User: What is the target, and where does the binder sit on it?

Target: MKRILYFFSVMLCILAVTGCQDRDIIDFKDGVSLPPVTDLKSSLTPDNDAVLEWKLPSAIPEEIQRPLSVYVQVYKGAVLEHQISLECEPTSWEYTLKEPESKYRIVVKVQGMLKEKPYGQSDEIYSLGQTVSIN

Starting nanobody: QVKLQQSGGGLVQPGGSLRLSCAASESISRANVMGWYRQAPGNQRELVATISSNGDTYYADSVKGRFTISRDNAKNTVYLQMNNLEPGDTAVYYCNLIDFKPSYEPLNYWGQGTQVTVSS

Modelled complex:
């Protein structure tokens, strides 16, 4: 028997590629999820900077480490134009719009790391995205 | 190039208090996080506290209720008030700035470090 008894835990599975198997799926503990950001809002400066502000969740599952990161995706129309991970509990970010009259959609996700890495899998976990539109 | 200049620190008895300061040499982006890390000999550097540019704070569990982070945005300065110090707080304390320049990768800056020693 392998291991959820922590001092008896043995990594049974490897990430070893066995060819065409469905091994890209990342397993997380059941019922563990990250709450999304709250109070997400945007504004424009006269210099066409989109200013984003949000609140990070104050309570998160004990399985997830702090500090949290925030993952931001910037879409211009249907095209992902930029993406970035912001570390260490950020609550704001700015993005200079290259085409200020275009429609932008900016998606903000909380990114966390599980304290106990699932064997054979990534220890990253993402919240549902919150979105603001510009134009 | 932003430079972080730390001050404060020193030797104190258990139960005592210290205040650390850290000033950035130049203006920084509106979106930023300032914070404090610490490192004892033989250990990894660990996060102590952060404060975002809009004032939201985060504290490591080991320091909650004893330490208070604050900032003065006009002076680009972050402070760490450390109360009820314990021998386990002995470490070199490093100021950190993460500058989220618009559309660029974050720029990460570190202060020179300040020794805090708590001993009877």
């Amino acid at each position: 028997m392998k291991r959820i008894l922590y001092f008896f835990s043995v990594m049974l599975c490897i990430l070893a590629v066995t060819g065409c198997q469905d091994r890209d799926i990342i397993d997380f503990k059941d019922g563990v999820s990250l709450p999304p950001v709250t109070d997400l809002k945007s504004s424009l400066t006269p210099d066409n900077d989109a200013v984003l502000e949000w609140k990070l969740p104050s309570a998160i599952p004990e399985e997830i480490q702090r500090p949290l990161s925030v993952y931001v995706q910037v879409y211009k129309g249907a095209v992902l134009e930029h993406q970035i991970s912001l570390e260490c509990e950020p609550t704001s970010w700015e993005y200079t719009l290259k085409e200020p009259e275009s429609k932008y959609r900016i998606v903000v996700k909380v990114q966390g790391m599980l304290k106990e890495k699932p064997y054979g899998q990534s220890d990253e976990i993402y919240s549902l995205g919150q979105t603001v539109s510009i134009n | 190039q932003v430079k972080l200049q730390q001050s404060g620190g020193g030797l104190v008895q258990p139960g005592g208090s210290l205040r650390l300061s850290c000033a950035a040499s130049e203006s920084i982006s509106r979106a930023n996080v300032m914070g404090w890390y610490r490192q004892a000999p033989g250990n990894q550097r660990e996060l102590v506290a952060t404060i975002s540019s809009n004032g939201d704070t985060y504290y490591a569990d080991s320091v909650k209720g004893r330490f208070t982070i604050s900032r003065d945005n006009a002076k680009n300065t972050v402070y760490l008030q450390m109360n009820n110090l314990e021998p386990g707080d002995t470490a070199v304390y490093y100021c950190n700035l993460i500058d989220f320049k618009p559309s660029y990768e974050p720029l990460n800056y570190w202060g020179q470090g300040t020794q805090v020693t708590v001993s009877s």

Expert: The target is a DUF4945 domain-containing protein from Bacteroidales. The site centers on its I84 to T96 stretch, two strand segments joined by the C88 to T91 loop, with R66 and P67 alongside. The nanobody's CDR1 and CDR3 lie against the strands and loop, while CDR2 meets the loop and R66. Numbering is sequential along each chain, with no antibody scheme. All structures and outcomes here are computed predictions, judged at the interface, rather than measurements.

User: For the first trial, estimate whether S52N+N54G improves, impairs, or maintains binding.

Expert: It likely improves binding greatly, and becomes the best design so far. Both CDR2 residues originally hydrogen-bond to target T91. Now N52 bonds to the backbone of target E89, and G54 has no stable contact. Binder Y58 gains a bond to the target's R66 backbone, though binder D56 loses its salt bridge to target K55. CDR2 may be settling into a better fit, but neither mutation can be credited alone.

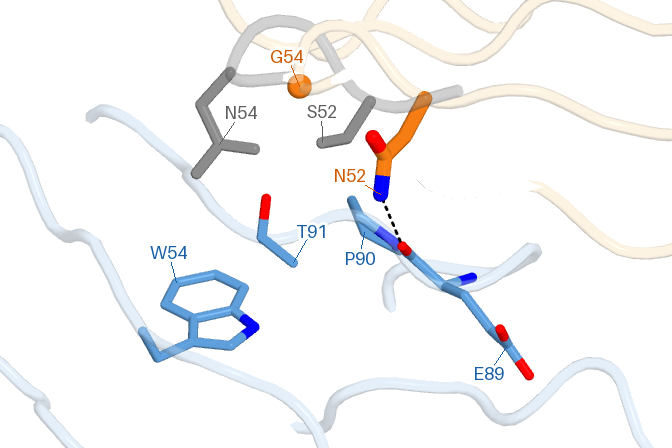
S52N+N54G near target E89, P90 and T91, with old side chains gray, new ones orange and target residues blue. The close-ups each come from a single predicted structure, whose polar contacts are dashed; the description keeps to bonds found in a majority of the models.

User: Give me a call on R30L+K101V: keep, cut, or indifferent?

Expert: Cut; predicted binding is far worse than for the best design so far. R30 in CDR1 forms a salt bridge with target E94, while K101 in CDR3 only brushes target W93. The variant cannot be placed reliably. Removing two positive charges near an acidic surface is a plausible cause.

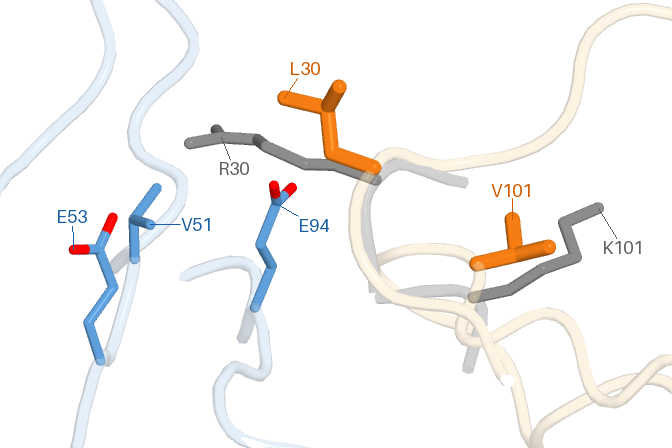
R30L+K101V overlaid on the earlier pose, with target V51, E53 and E94.

User: Predict the consequence of Y58D+P102N for target engagement.

Expert: Probably much weaker engagement, with no dependable binding position. Binder Y58 rests against target R66 and P67, and binder P102 against target E94. Aspartate brings negative charge near target E89, and asparagine loosens CDR3, so either could be responsible.

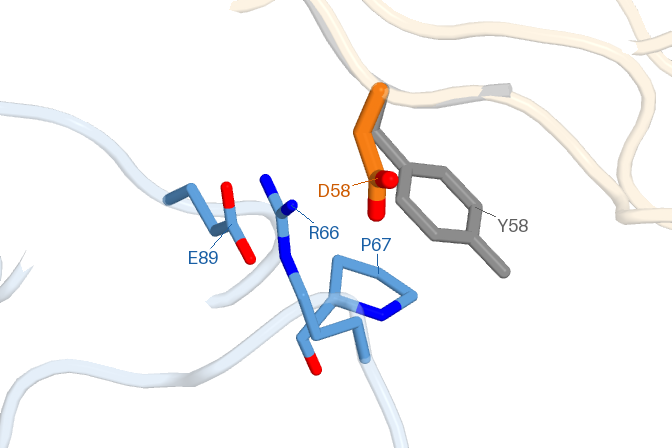
Y58D overlaid on the earlier pose, with target R66, P67 and E89.

User: Is S103V harmful or helpful?

Expert: Very harmful, by prediction. S103 in CDR3 pairs backbone to backbone with target E94, leans on Y95 and hydrogen-bonds to the T96 backbone. With valine, the pose becomes uncertain. It lacks the hydroxyl, and its branching may crowd this close approach to the strand.

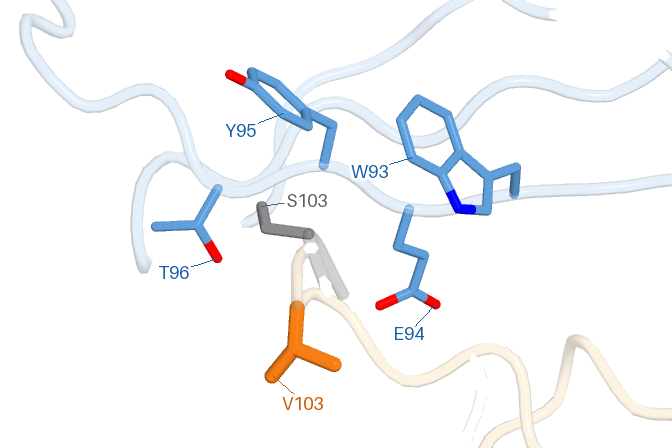
S103V beside target W93, E94, Y95 and T96.

User: Does R30K+A31M weaken or strengthen the association?

Expert: It is expected to weaken it sharply, and no trustworthy complex emerges. Lysine keeps the charge but may not reproduce arginine's salt bridge to target E94. Methionine may be too large where binder A31 grazes target S92 and W93. The two effects cannot be separated.

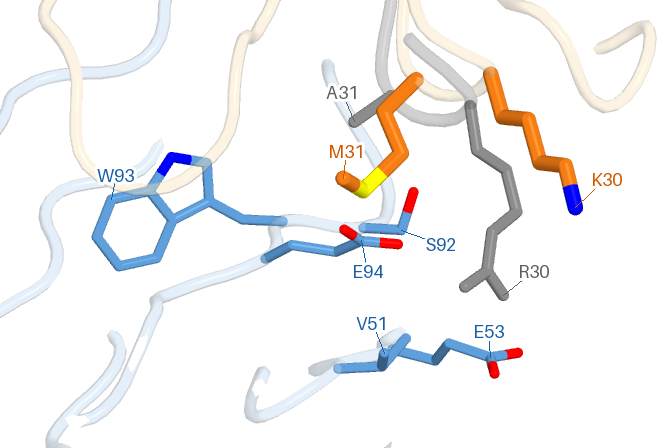
R30K+A31M beside target S92, W93 and E94.

User: Does I98Y improve, impair, or maintain binding?

Expert: It likely impairs binding severely. I98 in CDR3 sits against target E87 and C88, and the tyrosine variant finds no convincing placement. A long aromatic side chain may not fit the space isoleucine fills.

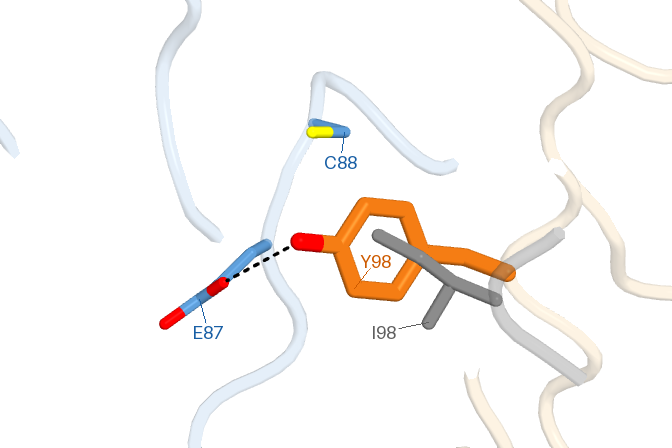
I98Y beside target E87 and C88.

User: Keep or cut V33P+I98T?

Expert: Cut; modelled binding falls steeply and the pose is unresolved. Binder V33 contacts target C88 and P90, forming a nonpolar patch with I98. Proline could distort the end of CDR1, while threonine makes that patch smaller and more polar.

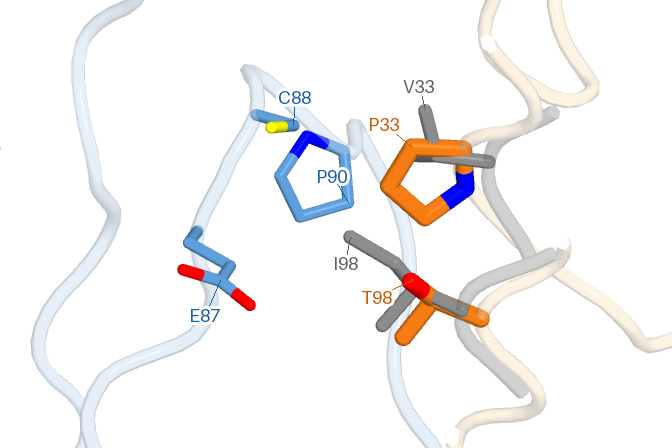
V33P+I98T overlaid on the earlier pose, with target E87, C88 and P90.

User: What does N52Y+S103N do to target engagement?

Expert: It probably weakens engagement greatly, leaving no reliable pose. Both residues hydrogen-bond to target backbone, N52 at E89 and S103 at E94 and T96. Larger replacements may spoil that geometry, even though both can form hydrogen bonds.

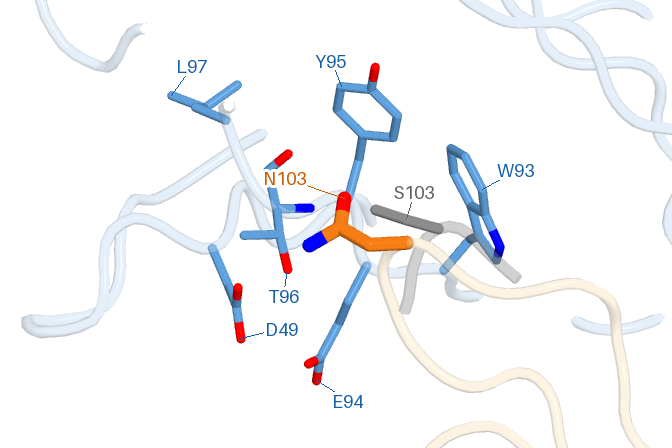
S103N overlaid on the earlier pose, with target W93 through L97.

User: Is I98G harmful or helpful?

Expert: Apparently very harmful in the prediction, which cannot settle on a complex. Glycine removes the side chain that meets target E87 and C88. Together with the tyrosine result, this suggests a need for moderate nonpolar bulk.

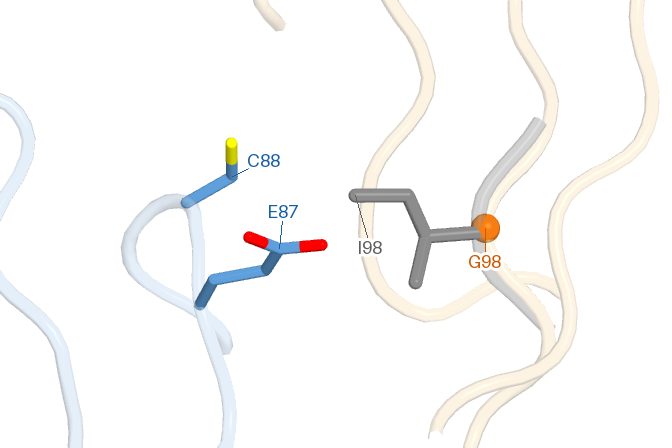
I98G beside target E87 and C88.

User: Does P102T weaken or strengthen the association?

Expert: It weakens the predicted association considerably. Proline's firm contact with target E94 gives way to light touches on W93 and E94. New contacts from binder R30 to target V51 and binder A31 to target S92 do not compensate. Proline may hold CDR3 in shape for the neighboring S103.

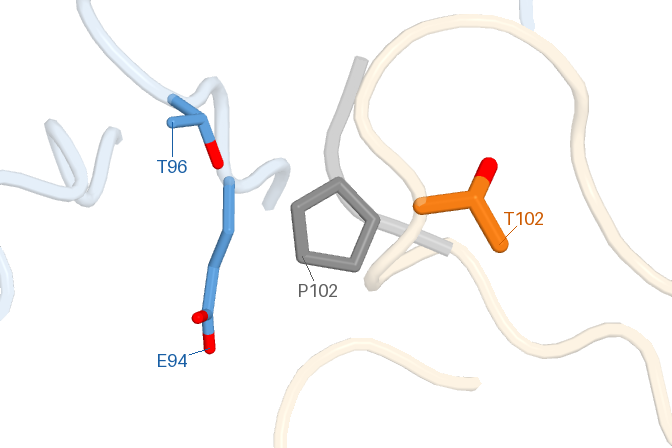
P102T beside target E94 and T96.

User: Estimate the effect of Y104S on binding.

Expert: It likely improves binding, and joins S52N+N54G in the best design so far. This CDR3 position only skims target I84, as either tyrosine or serine, and binder T50 loses a contact with target C88. The contacts do not explain the gain.

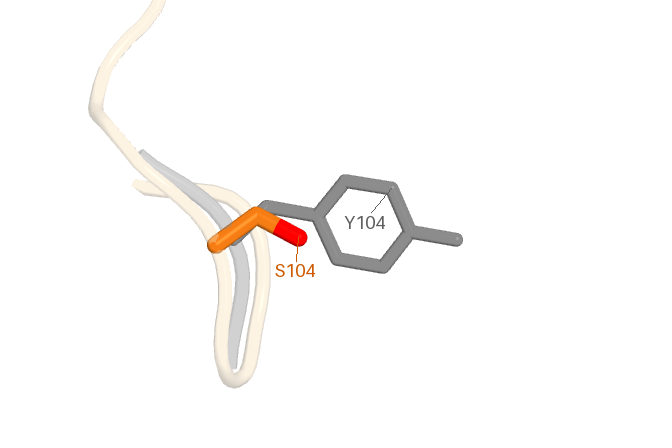
Y104S, with no target residue close enough to be drawn.

User: Your call on D56L?

Expert: Cut; computed binding is much worse. D56 in CDR2 lightly touches target T91, and leucine makes only glancing contact with the target's L56, E89 and T91. Binder N52 even gains a hydrogen bond to T91, so the contacts leave the loss unexplained. This mostly polar edge may simply suit aspartate better.

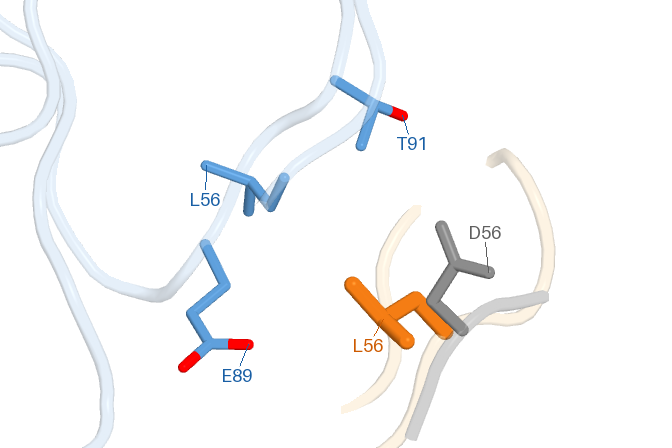
Binder D56L beside the target's L56, E89 and T91.

User: Predict the consequence of Y58V.

Expert: Probably little change in engagement, so Y58 stays. Valine loses the hydrogen bond to the target's R66 backbone, but still contacts R66 and P67 and adds E89. Nonpolar contact seems sufficient here, without the ring or hydroxyl.

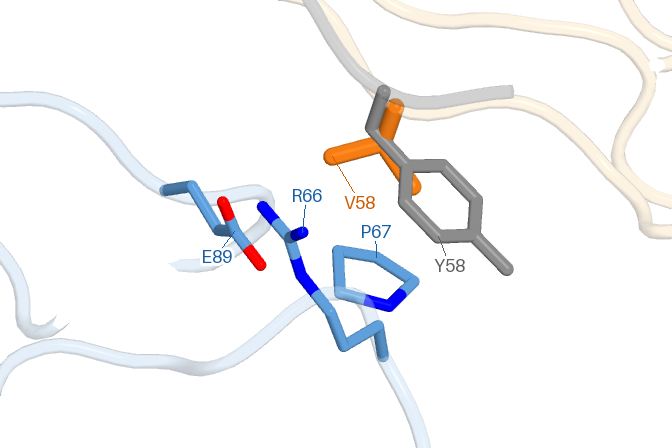
Y58V beside target R66, P67 and E89.

User: Is S103I harmful or helpful?

Expert: It is predicted to be very harmful, with no credible placement. Like valine, isoleucine is branched and cannot supply serine's hydroxyl. The approach to target E94, Y95 and T96 appears to need a small polar residue.

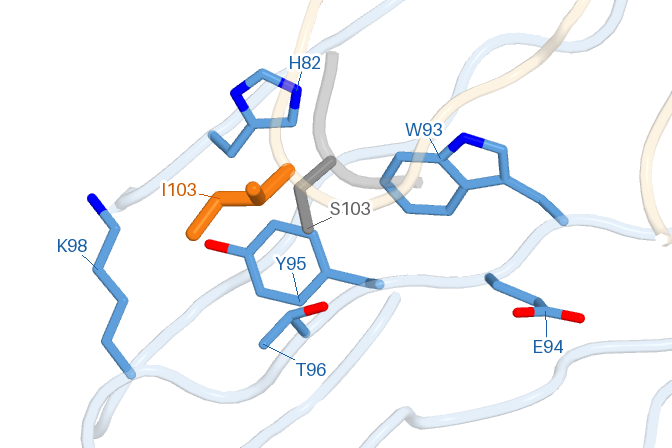
S103I beside target H82 and W93 through T96.

User: Does I98T+K101L weaken or strengthen the association?

Expert: The modelled association is far weaker and its geometry uncertain. Threonine reduces the nonpolar surface facing target E87 and C88, and leucine removes a charge near target W93. The I98 change is suspect given earlier trials, but this pair does not isolate it.

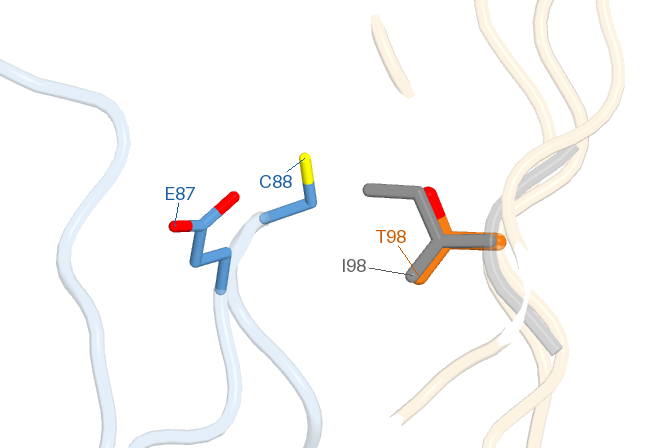
I98T beside target E87 and C88.

User: Which design is best overall, and what does this target want?

Expert: S52N+N54G+Y104S is predicted to bind far better than the start, with a confidently modelled interface: QVKLQQSGGGLVQPGGSLRLSCAASESISRANVMGWYRQAPGNQRELVATINSGGDTYYADSVKGRFTISRDNAKNTVYLQMNNLEPGDTAVYYCNLIDFKPSSEPLNYWGQGTQVTVSS

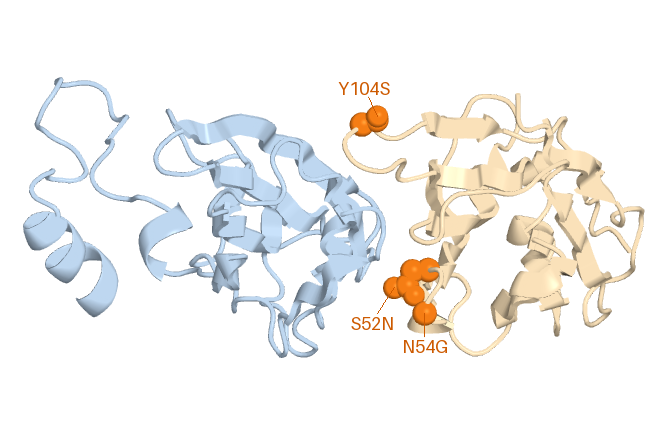
The final complex, with the target pale blue, the binder pale orange and side chains differing from the start as orange spheres.

The predictions favor a nonpolar center, with binder V33, I98 and F100 covering target L86 to P90. Polar contacts surround it: binder N52 to the E89 backbone, N108 to E87, and R30 to E94, although R30 is never changed alone. Along the target's E94 to T96 strand, they favor rigid P102 followed by small, hydrogen-bonding S103. Binder L47 and Y58 cover the target's R66 and P67 patch, where valine serves about as well as tyrosine.

At the edges, the predictions favor G54 together with N52, aspartate over leucine at binder position 56, and serine over tyrosine at 104. They argue against much larger or smaller residues at 98, threonine at 102, and branched nonpolar side chains at 103.